Engineer: What surface does this minibinder cover? The target is a dinitrogenase iron-molybdenum cofactor biosynthesis domain-containing protein from Bacteroidota.

Target: MSKKKLAMPLENGYLAQHFGHSREFAFFEIEDNKIVKEYRQEPPPHAEGTIPRWLVQNQATDILVGGIGPKAIEILYNQGINVYVGVAVDEAVNLALDFINGDLKFGQNYCHH

Starting binder: SKPVVKMGDEEFKKFIEDFFEELEEYPESELKELVSIFPIIKRLSKVFPKVYDESIEEFKKNGGEELLNKFLKIYDDAMKQ

Analyst: It covers a target helix bearing Pro70, Lys71, Ile73, Glu74 and Tyr77, and the neighbouring strand from Asn82 to Val85. The binder pairs its own short strand with that one and brings two helices alongside. All structures and binding outcomes here are computed, not measured.

Engineer: The first step makes the binder swaps Lys6→Leu/Ser36→Glu. Is that an upgrade?

Analyst: No, a predicted downgrade. On the binder's strand, Leu6 keeps lysine's backbone hydrogen bonds and its contacts with target Tyr84 and Phe106. In the second helix, Glu36 loses serine's hydrogen bond to target Glu74 and puts like charges together, a plausible cost. The starting design remains the baseline.

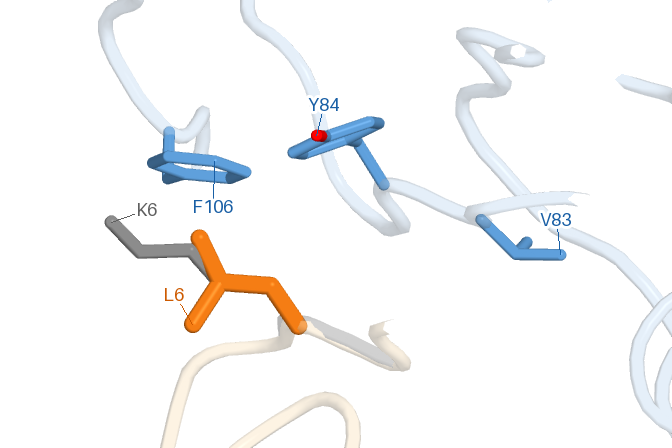
Lys6→Leu, with the old side chain gray, the new one orange, and target Val83, Tyr84 and Phe106 blue. Throughout, dashed lines are the polar contacts of just the one model drawn; the description keeps to bonds found in a majority of the models.

Engineer: Rate Lys2→Leu/Arg43→Tyr as a modification to binding.

Analyst: Harmful, the prediction suggests. Binder loop position 2 only grazes target Tyr77 either way. In the second helix, Arg43 hydrogen-bonds to that tyrosine, whereas Tyr43 finds no lasting contact, which may explain the decline.

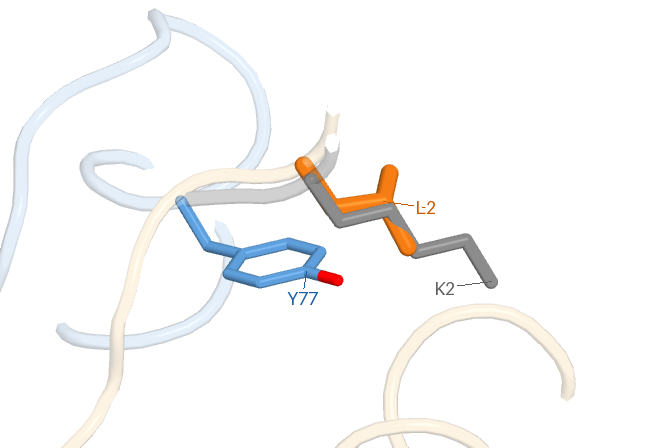
Lys2→Leu with target Tyr77.

Engineer: Would ordering Met7→Gln/Ile37→Lys give me a better binder?

Analyst: No, it is predicted to be far worse, with no reliable placement on the target. In the baseline, binder Met7 rests against target Val85, and binder Ile37 against target Pro70 and Glu74. Both swaps make hydrophobic contacts polar, so either could be responsible.

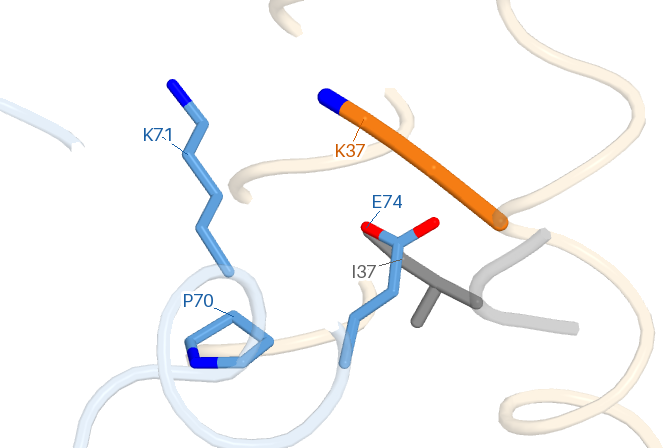
Ile37→Lys with target Pro70, Lys71 and Glu74.

Engineer: Is Phe19→Ile/Ser36→Ala an upgrade?

Analyst: No, more of a sidegrade as modelled, so the baseline stays. In the binder's first helix, Ile19 settles against target Pro70, which phenylalanine only brushes. Ala36 gives up the hydrogen bond to target Glu74, and binder Arg43 loses its bond to target Tyr77. Gains and losses may cancel, or each may matter little.

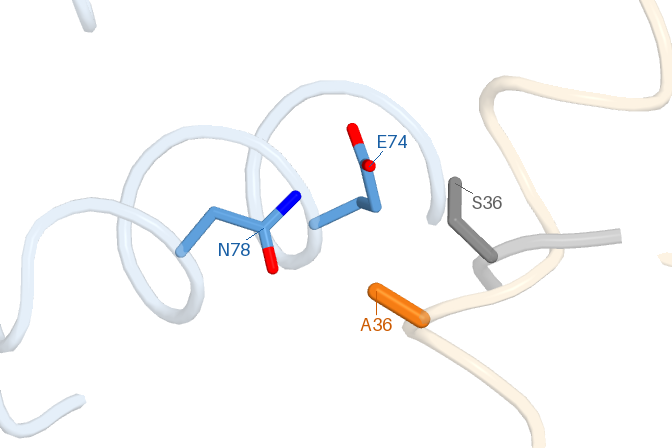
Ser36→Ala with target Glu74 and Asn78.

Engineer: How do you rate Phe15→Val?

Analyst: Most likely beneficial, going by the prediction, and it joins the baseline. Both side chains reach from the binder's first helix to target Pro70 and Ile73. Elsewhere, binder Ile40 gains contact with target Glu74 and binder Arg43 leans on target Tyr77, while some other contacts lapse. Perhaps the smaller hydrophobic residue lets the helices seat better.

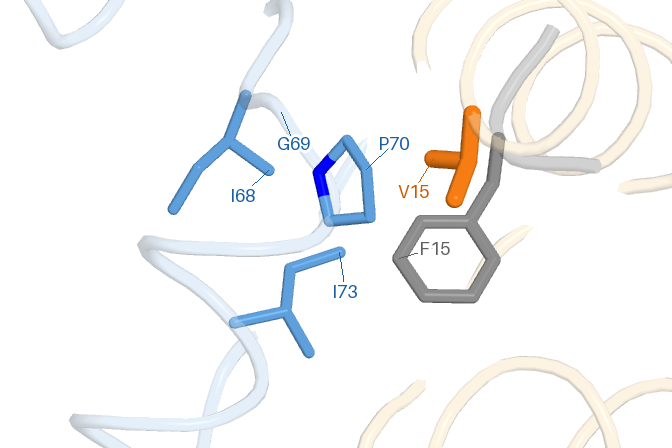
Phe15→Val with target Ile68, Gly69, Pro70 and Ile73.

Engineer: Would Val15→Leu/Arg43→Gln give me a better binder than I have now?

Analyst: No, expect a worse one. Binder Leu15 keeps target Pro70 but loses Ile73, and binder Gln43 hardly reaches target Tyr77. Either leucine's different shape or glutamine's shorter reach could account for it.

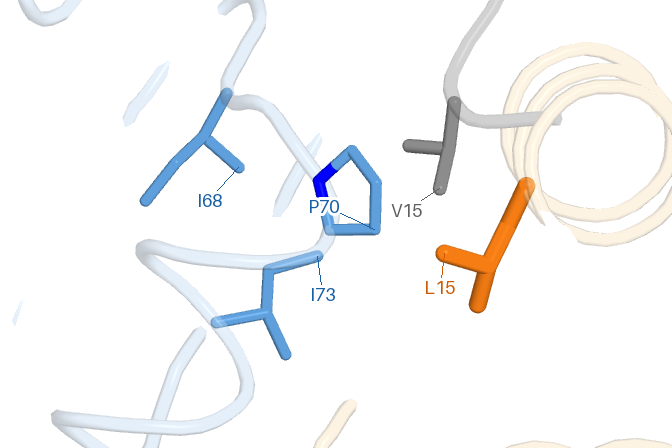
Val15→Leu with target Ile68, Pro70 and Ile73.

Engineer: Is Asp9→Phe/Glu11→Met an upgrade?

Analyst: No, a large predicted downgrade, without a dependable bound arrangement. Both swaps replace acids in the binder's first helix with hydrophobic residues. Asp9 has no stable target contact, while Glu11 lies against target Val85 and Gly86. That makes Glu11 the likelier loss, but this step cannot separate them.

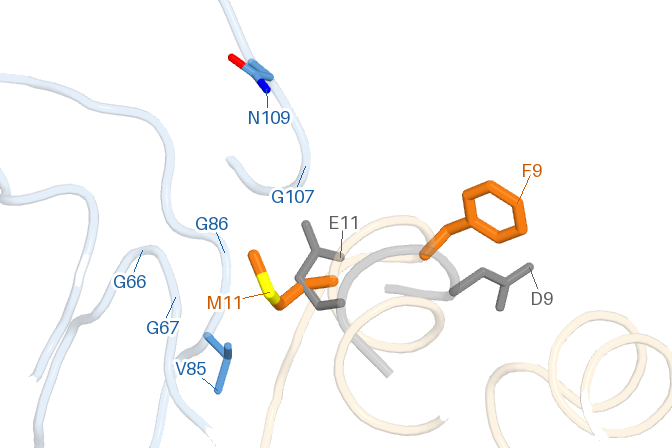
Asp9→Phe/Glu11→Met with target residues including Val85, Gly86 and Gly107.

Engineer: Rate Val5→Phe/Ser36→Arg for binding.

Analyst: Very harmful, by the prediction. On the binder's strand, Phe5 meets the same target residues as valine: Ile73, Tyr77 and Val83. Binder Arg36 even forms a salt bridge with target Glu74. However, binder Ile40 loses target Ile73, and binder Glu33, while pairing with target Lys71, nears the like-charged target Glu48. The bulky ring may distort the fit, though the contacts leave the cause open.

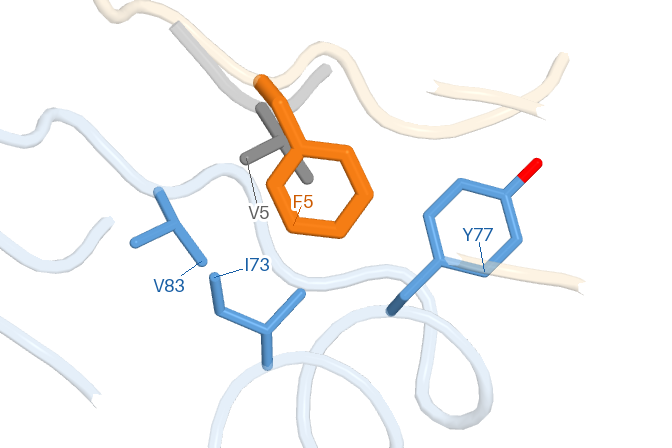
Val5→Phe with target Ile73, Tyr77 and Val83.

Engineer: Would ordering Ile37→Lys alone get me a better binder?

Analyst: No, a far worse one is predicted, again with no trustworthy placement. This swap needs no help from Met7→Gln to do the damage. In the present baseline, Ile37 in the binder's second helix lies against target Lys71, so lysine probably trades nonpolar packing for charge repulsion.

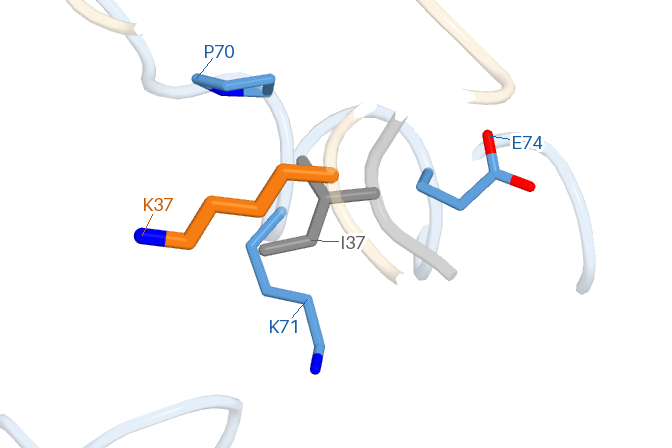
Ile37→Lys with target Pro70, Lys71 and Glu74.

Engineer: Is Val15→Ala/Arg43→Glu an upgrade?

Analyst: No, a steep computed downgrade. Binder Ala15 loses target Pro70 and Ile73, presumably being too short, and binder Glu43 loses target Tyr77. Binder Ser36 regains its hydrogen bond to target Glu74, which does not rescue the design.

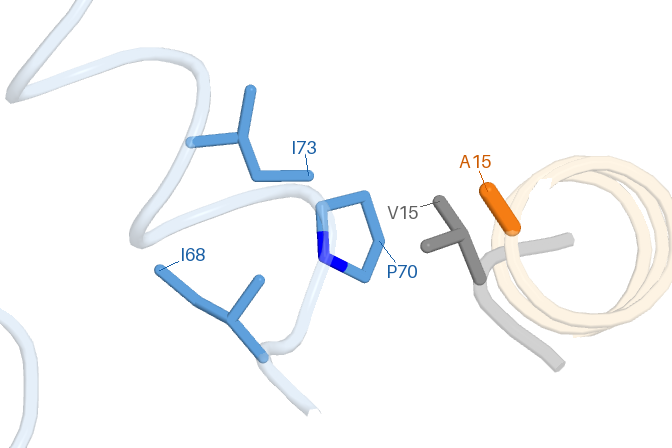
Val15→Ala with target Ile68, Pro70 and Ile73.

Engineer: How does Asp18→Glu/Phe48→His rate?

Analyst: Beneficial, as predicted here, and both swaps enter the baseline. Position 18 in the binder's first helix touches target Pro70 before and after, while binder loop position 48 has no lasting target contact either way. Glutamate offers the same charge with more reach, but the contacts don't explain the gain.

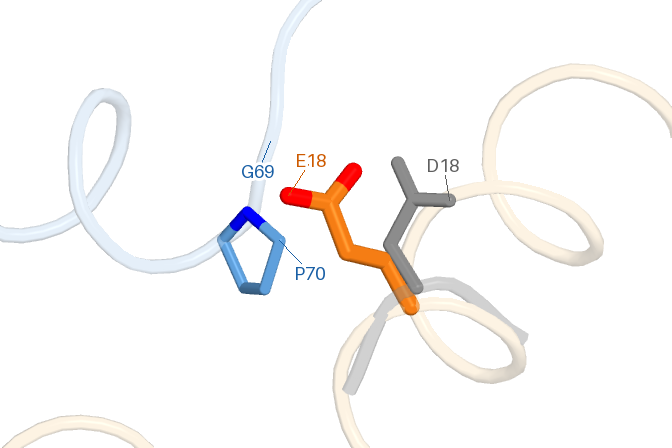
Asp18→Glu with target Gly69 and Pro70.

Engineer: Would I get a better binder by ordering Val5→Ile/Arg43→Lys?

Analyst: Yes, a better one is expected, and it becomes the baseline. Binder Ile5 stays against target Ile73 and Tyr77, where its extra carbon may fill space. Binder Lys43 drops arginine's hydrogen bond yet still lies against that tyrosine, suggesting that packing matters more there. Neither swap can take sole credit.

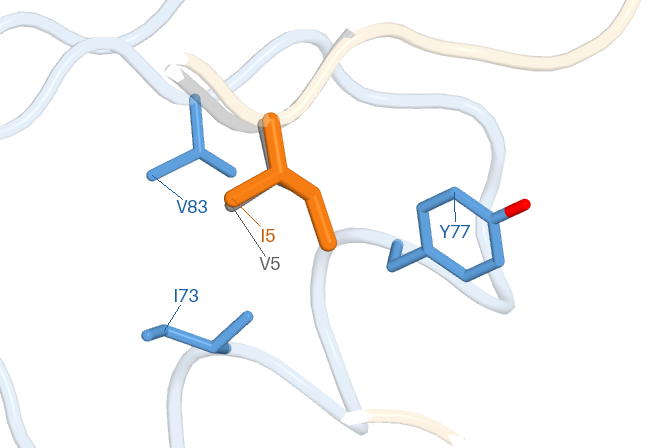
Val5→Ile with target Ile73, Tyr77 and Val83.

Engineer: Is Val15→Phe/Pro39→Ser an upgrade?

Analyst: No, a major downgrade as modelled. Binder Phe15 still touches target Pro70 and Ile73, but binder Ile5 loses its hold on the latter. Crowding would fit the earlier gain from valine. Position 39 has no settled target contact, although removing its proline could alter the binder's second helix.

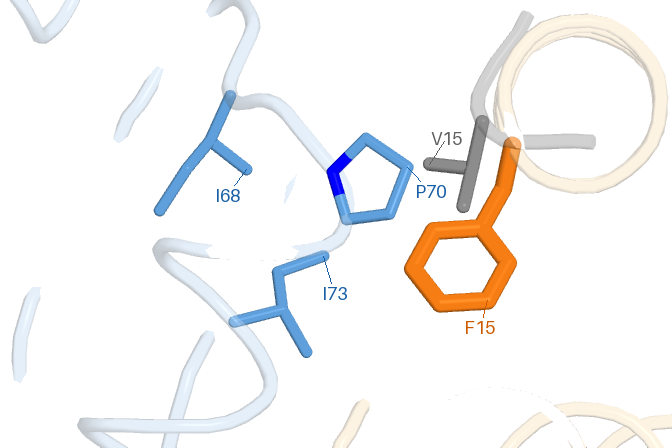
Val15→Phe with target Ile68, Pro70 and Ile73.

Engineer: Rate Pro3→Ser/Lys6→Phe as a modification.

Analyst: Most likely harmful, on the prediction. In the binder's opening loop, Ser3 gains a hydrogen bond to the backbone of target Ile81 but loses proline's contact with target Tyr77. Binder Phe6 keeps lysine's contacts. The lost proline is a reasonable suspect, though the step doesn't isolate it.

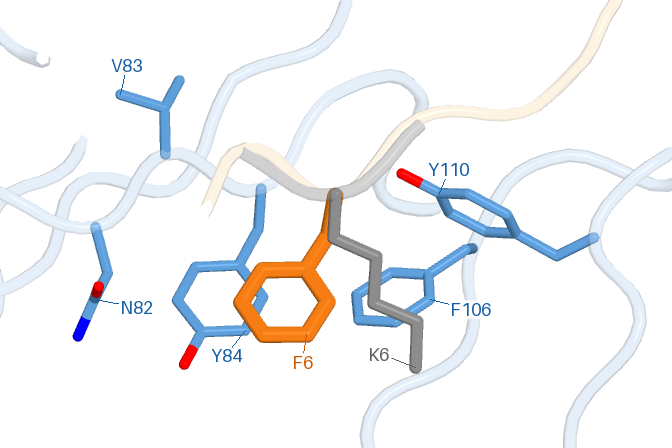
Lys6→Phe with target residues including Val83, Tyr84 and Phe106.

Engineer: Would ordering Val15→Asp/Ser36→Asn improve on my binder?

Analyst: No, expect a much worse binder. Its Asp15 touches target Gly69 and Pro70 but leaves Ile73, while its Asn36, like serine, only skims target Glu74. The likely cost is placing a charge against a nonpolar patch.

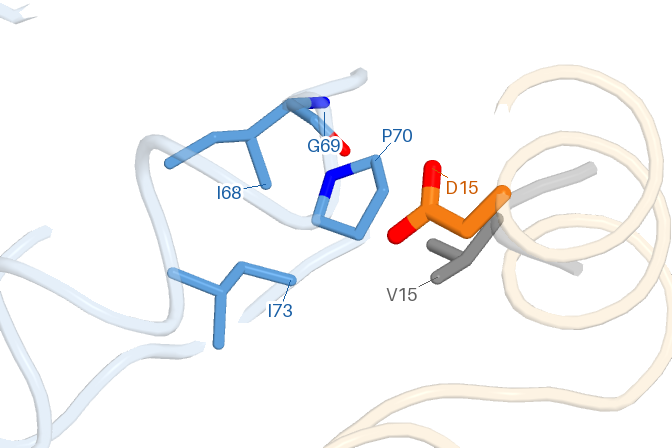
Val15→Asp with target Ile68, Gly69, Pro70 and Ile73.

Engineer: Is Pro3→Glu an upgrade?

Analyst: No, a predicted downgrade. Binder Pro3 nestles against target Tyr77, Gly80 and Asn82, whereas glutamate merely brushes Asn82. The compact, rigid ring seems to suit this spot better than a flexible, charged chain.

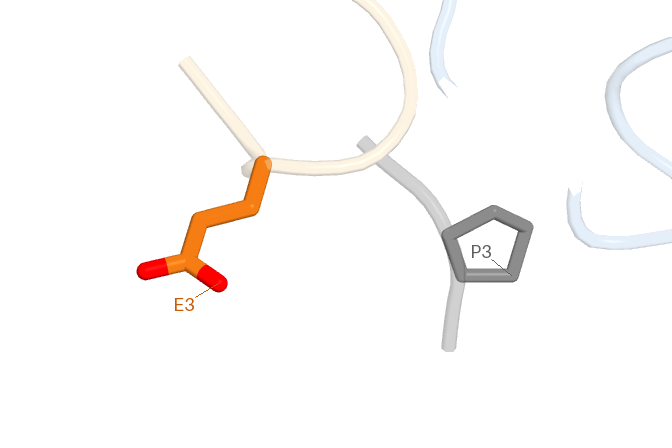
Pro3→Glu, with the old binder laid onto the new pose and no target residue close enough to draw.

Engineer: Which design comes out best overall?

Analyst: The one carrying Val5→Ile/Phe15→Val/Asp18→Glu/Arg43→Lys/Phe48→His. It is predicted to bind far better than the start, and its interface is modelled with confidence.

Final binder: SKPVIKMGDEEFKKVIEEFFEELEEYPESELKELVSIFPIIKKLSKVHPKVYDESIEEFKKNGGEELLNKFLKIYDDAMKQ

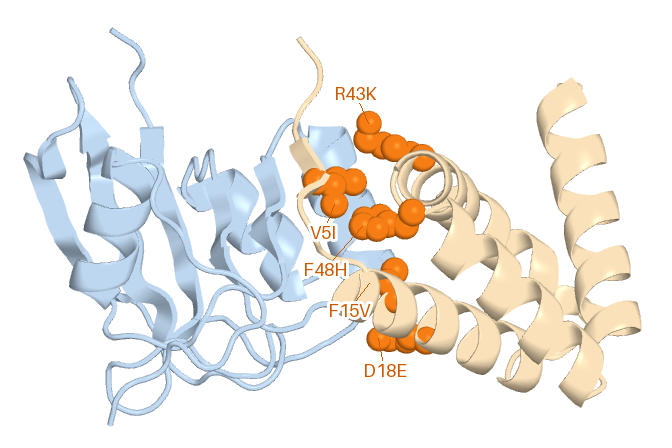
The final complex, with the target pale blue, the binder pale orange, and side chains that differ from the start as orange spheres.

Engineer: So what does this target want from a binder?

Analyst: The predictions favor a paired strand beside closely sized hydrophobic contacts. Binder Val4 and Lys6 supply backbone hydrogen bonds to the target's strand, with binder Met7 and Glu11 covering target Val85. Against target Pro70 and Ile73, valine is preferred at binder position 15: designs with larger, smaller or charged residues there fare worse, though most carry a second swap. Binder position 37 favors hydrophobic isoleucine over a positive charge beside target Lys71.

Around target Tyr77, the favored binder has proline at 3, isoleucine at 5 and 40, and a long side chain at 43, lysine or arginine, that can lie against the ring. Its Glu18 and His48 are supported only as a pair.

The predictions discourage making these hydrophobic contacts polar and, less certainly, putting an aromatic ring at binder position 5 or replacing the acids at 9 and 11 with hydrophobic residues. They also give little reason to chase a hydrogen bond or salt bridge to target Glu74 at the expense of packing around Ile73 and Tyr77.